A minibinder against a Prevotellaceae DUF4296 protein

The target is a DUF4296 domain-containing protein from Prevotellaceae: MKRILFILILLCEWGISLSAQEVYQEIMRLSKKVAEDKSKDLETRKVATFKVDELKYMAMKTRELMSDSTVRVLDVQAYAMYDFVNLFLRRLGEAKKKSAKEAVIARFRAASINNSRFNDMDHDLVLSYYDNSNYLTRFSLDTDWVKALAEIRSQR

The starting design is a 63-residue minibinder: ESLEEKAERLDREIAALKALSAKLEALASKNPGGTEIFAAFDAAYDLRMRKILEYQETQDKIQ

Modelled complex:
């Protein structure tokens, strides 16, 4: 009886935690679906691959730092990352000249780099984000997406 | 509207947007040249994500 009650209590706690991560889970689902869809062009799949890897990174770092009181921060950051990437792609598509495209890339990359969330000092890991040919975006995985998005919106 | 009533409204809206998103996702798969279908899916998906965040904030205020 005690083991059954304990298992039911754990399932309730996991259900509450899963509900608190619903935005994260949906963005992860869609990103994985797109990354694995061979009918999509390579650039679209590279962007989706970045989203998957970023979601894994933020969940890992949030789990290292999580207390019982901060379960919703993962959904907020996951949405902000999603919105930041969509805004990037929209402005990149609107930029018609090569120099305008390069300016968009530089601005969004700077907003990512300038707003570290975890102060992750793994030098080799940080460099691999910037040079990884599997990513179109070249953003830092260690980004505070809420701050980065706010910086971009304040410039326009 | 009370916090409980707001949470109930958001729950219904999220469920409706989930159903709409699923239909649009299936339709988009059948019509790869349908840019309007993709735009509708993107808008419905984004609205659903924002409403889930709002639902979570409302629940935090209720406890």
């Amino acid at each position: 009886m005690k083991r059954i009650l304990f298992i039911l209590i754990l399932l309730c706690e996991w259900g509450i935690s899963l509900s608190a991560q619903e935005v994260y889970q949906e963005i992860m689902r869609l990103s994985k679906k797109v990354a694995e869809d061979k009918s999509k062009d390579l650039e679209t799949r590279k962007v989706a691959t970045f989203k998957v890897d970023e979601l894994k990174y933020m969940a890992m770092k949030t789990r290292e730092l999580m207390s019982d009181s901060t379960v919703r921060v993962l959904d907020v950051q996951a949405y902000a990352m999603y919105d930041f990437v969509n805004l990037f792609l929209r402005r990149l598509g609107e930029a018609k000249k090569k120099s305008a495209k390069e300016a968009v890339i530089a601005r969004f990359r700077a907003a990512s780099i300038n707003n570290s969330r975890f102060n992750d000092m793994d030098h080799d890991l940080v460099l691999s984000y910037y040079d990884n040919s599997n990513y179109l975006t070249r953003f830092s995985l260690d980004t505070d997406w809420v701050k980065a998005l706010a910086e971009i919106r304040s410039q326009r | 509207e009370s916090l409980e009533e707001k949470a109930e409204r958001l729950d219904r809206e999220i469920a409706a947007l989930k159903a709409l998103s699923a239909k649009l996702e299936a339709l988009a798969s059948k019509n790869p040249g349908g840019t309007e279908i993709f735009a509708a899916f993107d808008a419905a998906y984004d609205l659903r994500m924002r409403k889930i965040l709002e639902y979570q904030e409302t629940q935090d205020k209720i406890q």

The site is mostly helical. One stretch of the target presents nonpolar V23, I27 and L30 among charged E22, E26, R29 and K33. Another supplies R72, D75, V76, Y79 and Y82, and loop residues such as L18 and K40 complete the surface. The binder lays its second helix across the site, from F41 to D60, while E25 on its first helix forms salt bridges with target R29 and K33.

All structures and binding outcomes here come from computation, not experiment. Each step makes one or more swaps in the baseline, the best design up to that point.

The first step, R48D, replaces a binder arginine that lies against target E26 and forms a salt bridge with it, close to the like charge of target R29. The variant is predicted to bind far more weakly, and the baseline stands. No reliable pose emerges, but a short acidic side chain would plausibly lose the bridge and repel E26.

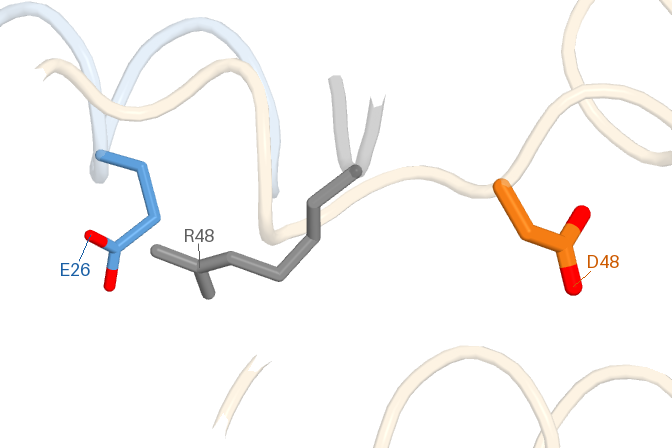
R48D overlaid on the baseline pose near target E26, with the old side chain gray, the new one orange and target residues blue. Throughout, dashed lines are the polar contacts of just the one model drawn; the text goes by what most predictions agree on, which may be fewer bonds.

I52N changes a binder isoleucine that rests on target E22 and V23. Computed binding goes down sharply, so isoleucine stays. The variant cannot be placed with confidence; polar asparagine is probably a poor cover for the valine and the carbon stem of the glutamate.

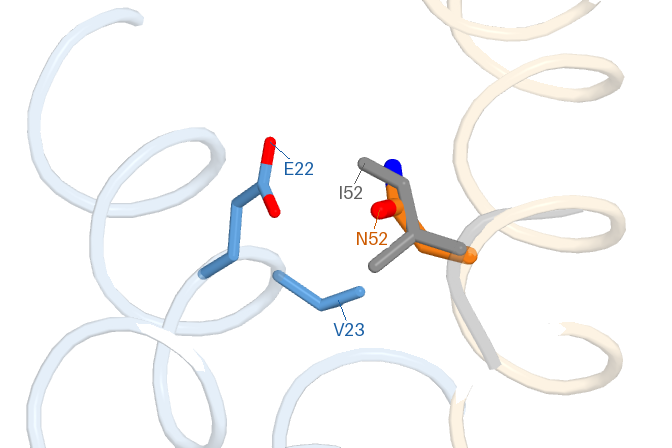
I52N overlaid on the baseline pose beside target E22 and V23.

Q56Y replaces a binder glutamine that touches target R72 and hydrogen-bonds to D75 and the backbone of S19. Predicted affinity is far lower, and the swap is dropped. The new geometry is uncertain, though a bulky ring seems unlikely to reproduce the hydrogen bonds of a slender amide.

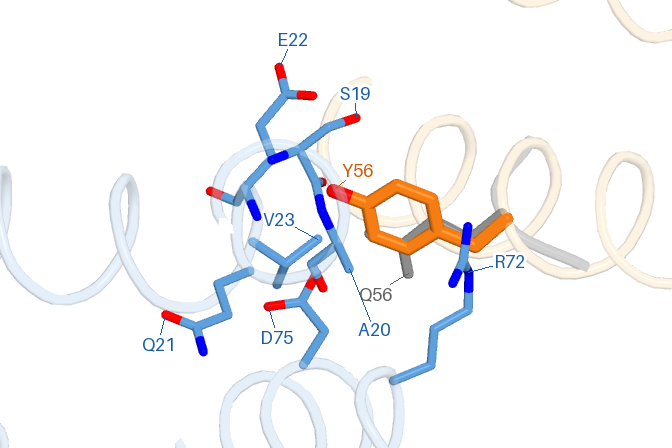
Q56Y overlaid on the baseline pose among target residues including S19, R72 and D75.

Y45F removes the hydroxyl from a binder tyrosine that sits against target E26, L30 and Y82 and hydrogen-bonds to the backbone of E26 and I27. This design is predicted to bind much more tightly and becomes the baseline. Phenylalanine gives up the hydrogen bonds, keeps the packing and also settles against I27. The patch likely prefers a wholly nonpolar ring, since burying a hydroxyl can cost more in lost hydration than its hydrogen bonds repay.

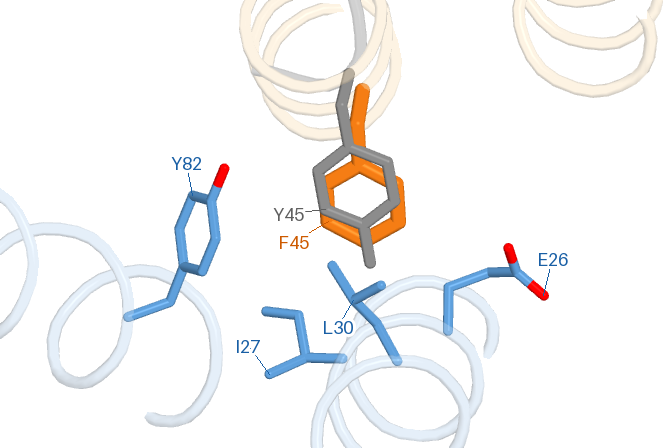
Y45F with target E26, I27, L30 and Y82.

F45R/E57D changes that ring, seated on target E26, I27, L30 and Y82, along with a second-helix glutamate that has no steady partner. The pair is computed to be strongly unfavorable and is set aside. Binder R45 bridges to target E26, but loses I27 and Y82 and approaches positive R29; binder D57 bridges to target R72. Binder F41 also loses target L30. Putting a charge in place of the ring is the likelier cause, although this step alone cannot separate the swaps.

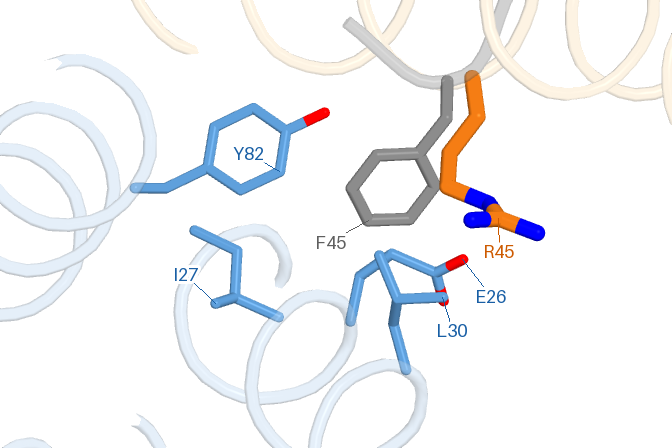
F45R with target E26, I27, L30 and Y82.

S29D/D60E alters a first-helix serine that grazes target K33 and a second-helix aspartate that lies against target R72 in a salt bridge. Computed binding goes up, and both swaps enter the baseline. Binder D29 now forms a salt bridge with K33, while E60 keeps the same kinds of contact with R72. The added charge pair is a plausible source of the gain, but either swap could contribute.

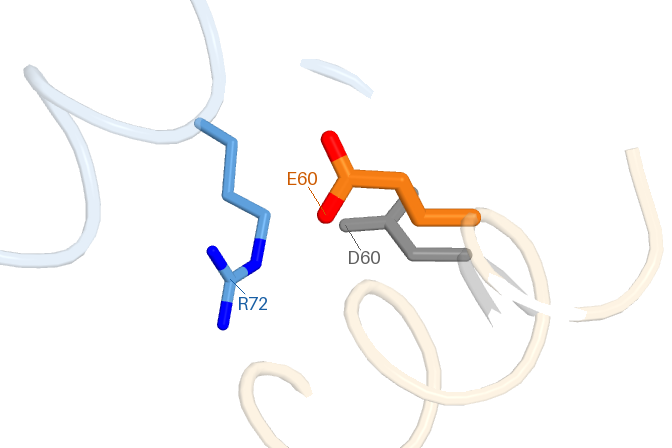
D60E beside target R72.

In M49F/R50I, the outgoing methionine contacts target V23, E26 and Y79, and the outgoing arginine leans on Y79. The variant is predicted to bind far worse, leaving the baseline as it is. Binder F49 adds target I27, but I50 only brushes Y79, and binder L53 comes away from target V23. A rigid ring may crowd its neighbors, or isoleucine may lack the reach of arginine; the two effects cannot be told apart.

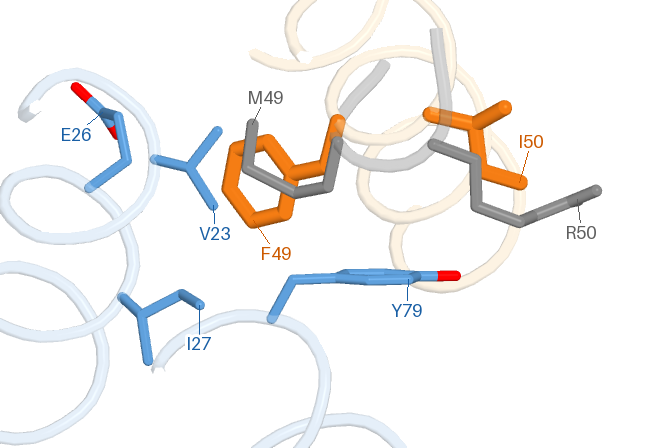
M49F/R50I with target V23, E26, I27 and Y79.

F45Q puts an amide where the binder ring meets target E26, I27, L30 and Y82. Predicted affinity is lower, and phenylalanine is retained. Glutamine hydrogen-bonds to E26 and still touches L30, but leaves I27 and Y82, which binder M49 picks up. The new hydrogen bond apparently does not make up for the broad nonpolar face of the ring.

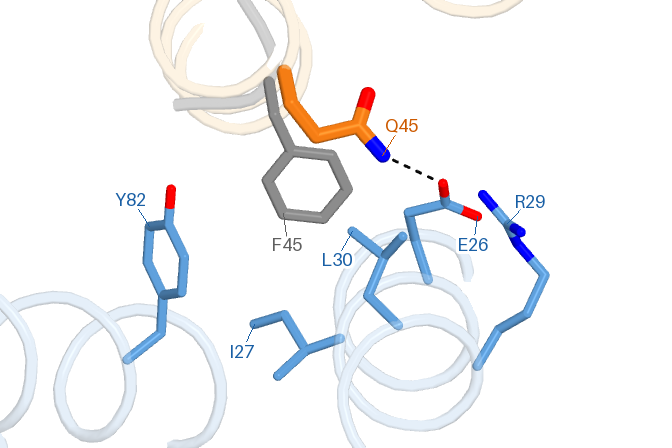
F45Q with target E26, I27, R29, L30 and Y82.

E57W enlarges a binder residue that in this baseline just skims target R72. Computed binding is essentially unchanged, and the swap is not kept. Tryptophan does lie against R72, suggesting that extra contact at this margin is worth little.

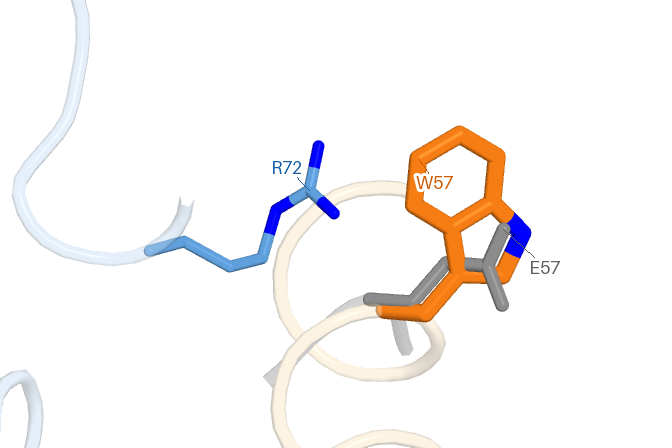
E57W beside target R72.

A19V changes a first-helix alanine with no lasting target contact. The variant is predicted to bind about as well as the baseline, which stays. Valine finds no steady partner either, the likely reason it makes little difference.

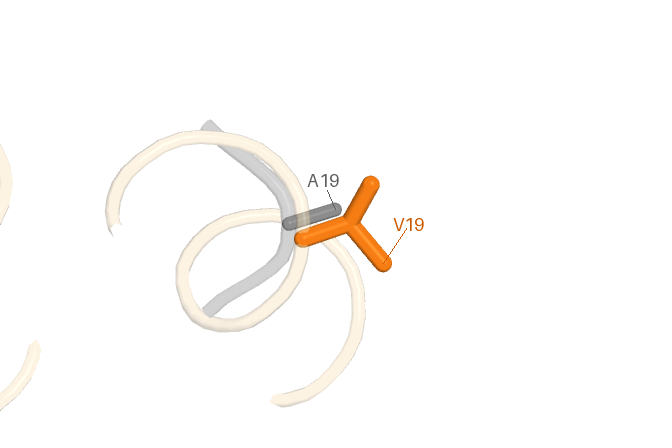
A19V on the binder, with no target residue near enough to draw.

F38H replaces a second-helix phenylalanine in glancing contact with K40, on a target loop. The design is predicted to bind better, and H38 is carried forward. Histidine touches K40 just as lightly, so the contacts do not explain the gain. A more polar ring may simply suit a position with little target surface to cover.

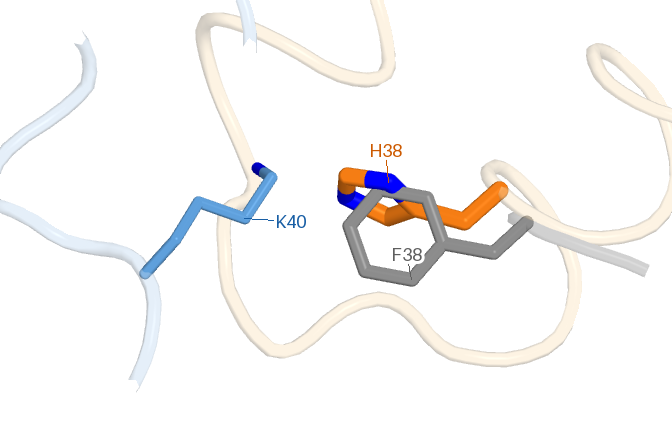
F38H beside target K40.

E57D, now on its own, shortens the binder glutamate that skims target R72. Predicted affinity holds about level, and E57 stays. Aspartate forms a salt bridge with R72, perhaps adding little because binder E60 already lies against that arginine. The result also points to F45R as the main liability in F45R/E57D, although the baseline has since changed.

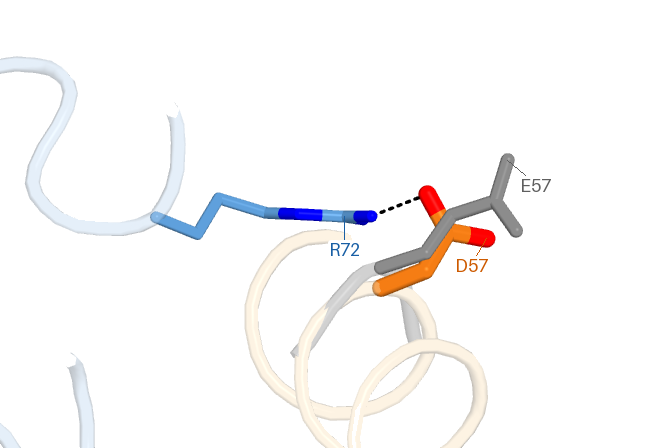
E57D beside target R72.

D29A removes the binder carboxylate that pairs with target K33. Computed binding goes down, so aspartate remains. Alanine makes no steady contact with the target. With binder E60 still in place, this suggests that the bridge to K33 has value of its own and contributes to the gain from S29D/D60E.

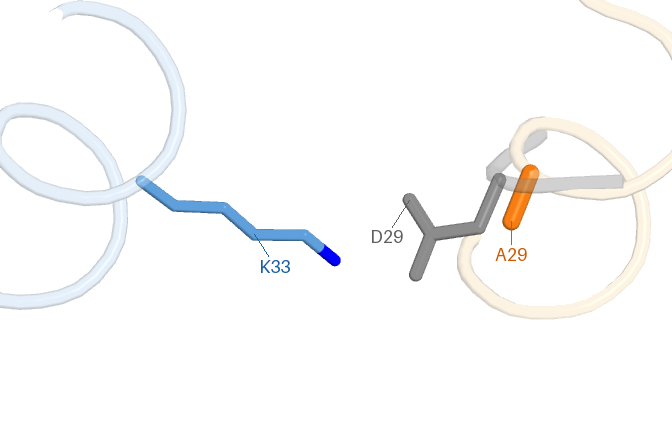
D29A beside target K33.

F45L/I52S shrinks both the binder ring on target E26, I27, L30 and Y82 and the isoleucine on target E22 and V23. The combination is predicted to bind more weakly and is discarded. Leucine reaches only E26 and L30, and serine scarcely meets E22 and V23. Elsewhere, binder K18 gains a bridge to target E22, while binder E25 comes near the like charge of target E26. Reduced nonpolar coverage probably matters, but neither swap can be singled out.

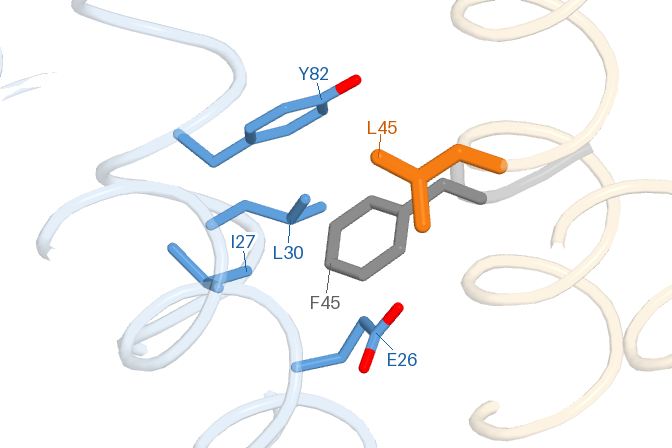
F45L with target E26, I27, L30 and Y82.

R48K/Y55N exchanges the binder arginine bridged to target E26 and a second-helix tyrosine resting on target L18. Predicted affinity is much lower, and neither swap is adopted. There is no dependable pose from which to read new contacts. Lysine preserves the charge, so the loss may reflect the missing flat guanidinium group, the missing ring on L18, or both.

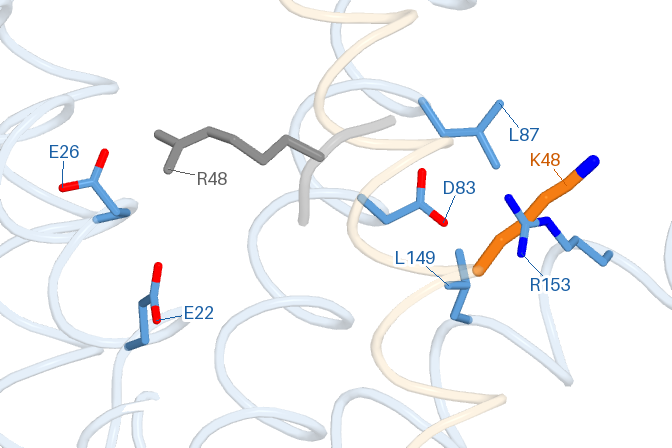
R48K overlaid on the baseline pose, with target residues including E22 and E26.

F45K places a flexible, positive side chain where the binder ring covers target E26, I27, L30 and Y82. The swap is computed to be highly unfavorable, and the baseline holds. The binder shifts to a pose in which K45 pairs with target D131 and binder R48 loses its bridge to target E26. The shift suggests that the original patch accommodates lysine poorly.

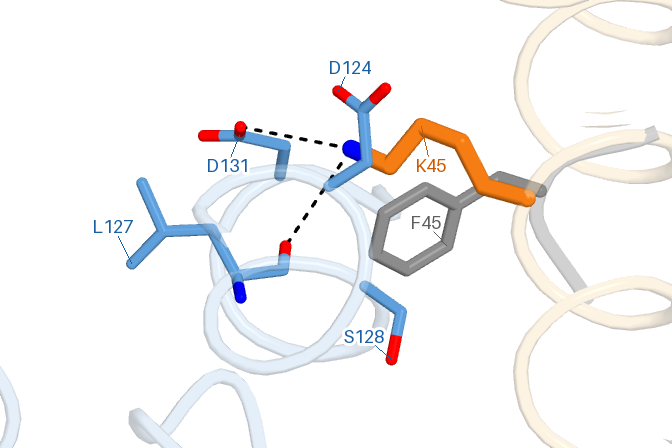
F45K with the old binder overlaid on the new pose, near target D124, L127, S128 and D131.

F41I/M49I introduces isoleucine for the binder phenylalanine on target L30 and for the methionine on target V23, E26 and Y79. Computed binding goes down steeply, and both old residues stay. Binder I41 has no steady contact, and I49 keeps V23 and Y79 but loses E26. Binder R50 gains a hydrogen bond to target Y79, while binder D46 leaves target Y82. Isoleucine branches close to the backbone and may lack the necessary reach at either position.

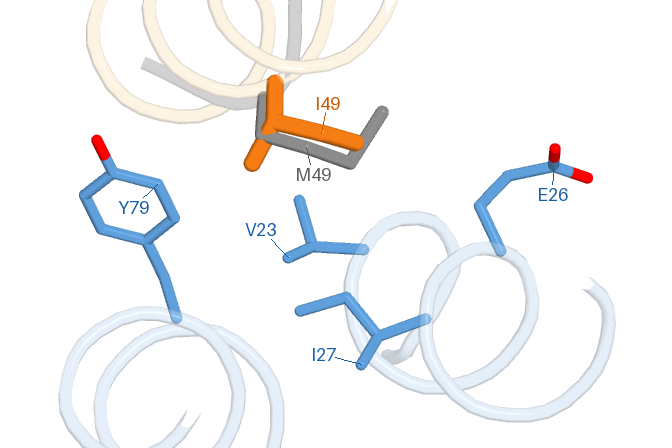
M49I with target V23, E26, I27 and Y79.

M49L changes only the binder methionine that contacts target V23, E26 and Y79. Predicted affinity is about the same, and methionine is kept. Leucine touches V23, I27, Y79 and Y82, while binder F45 loses target I27. The two binder side chains appear to share one nonpolar surface, so contact is redistributed with little net effect.

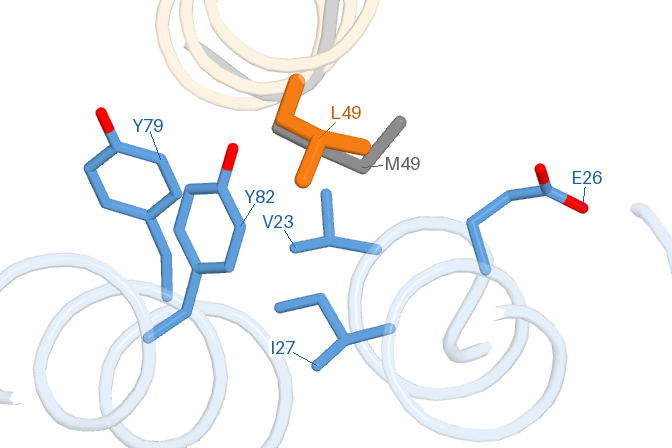
M49L with target V23, E26, I27, Y79 and Y82.

Q59M replaces a glutamine near the end of the binder's second helix that has no regular target partner. Computed binding hardly moves, and the baseline is retained. Methionine makes no steady contact either, so its nonpolar surface probably goes unused.

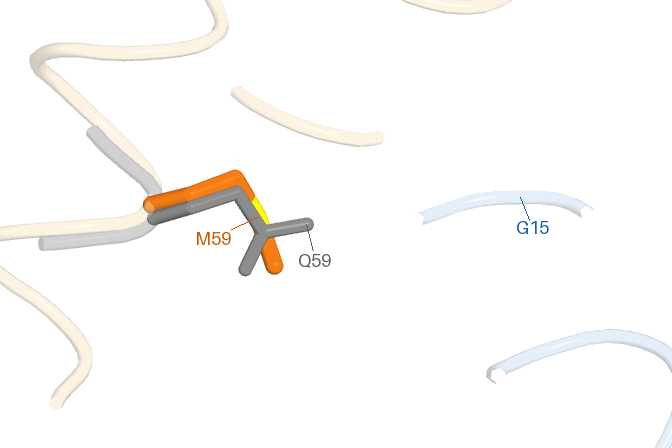
Q59M near target G15.

The best design of the series carries Y45F/S29D/D60E/F38H. It has a confidently modelled interface and is predicted to bind far more tightly than the start. Its sequence is: ESLEEKAERLDREIAALKALSAKLEALADKNPGGTEIHAAFDAAFDLRMRKILEYQETQEKIQ

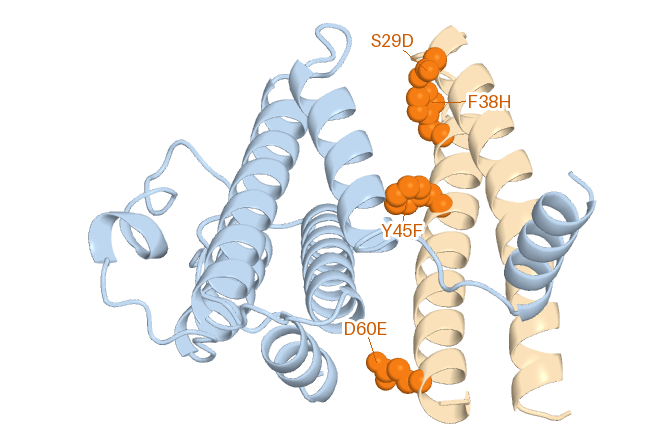
The whole final complex, with the target pale blue, the binder pale orange and side chains that differ from the start as orange spheres.

Against this target, the predictions favor a helix with a nonpolar center and well-placed polar partners around it. Binder position 45 does best with phenylalanine against target I27, L30 and Y82, ahead of tyrosine, glutamine and lysine. Position 49 accepts methionine or leucine over target V23 and Y79, and position 52 favors isoleucine over a small polar residue. Binder F41, R50 and Y55 are reasonable to keep, though each is changed only as part of a pair. Binder L53, D46 and E25 also make modelled contacts, but their preferences are untested.

Around that center, the predictions favor binder R48 for target E26, binder Q56 for target D75, and binder D29 for target K33. Histidine is preferred to phenylalanine at binder position 38 for no evident contact reason, and binder E60 rests on target R72 without a separately established benefit. The changes to avoid are charge or polarity at 45, a small polar side chain at 52, an acid at 48 and a bulky ring at 56. The swaps tried at 19, 57 and 59 leave predicted binding about level, even where position 57 gains packing or a salt bridge.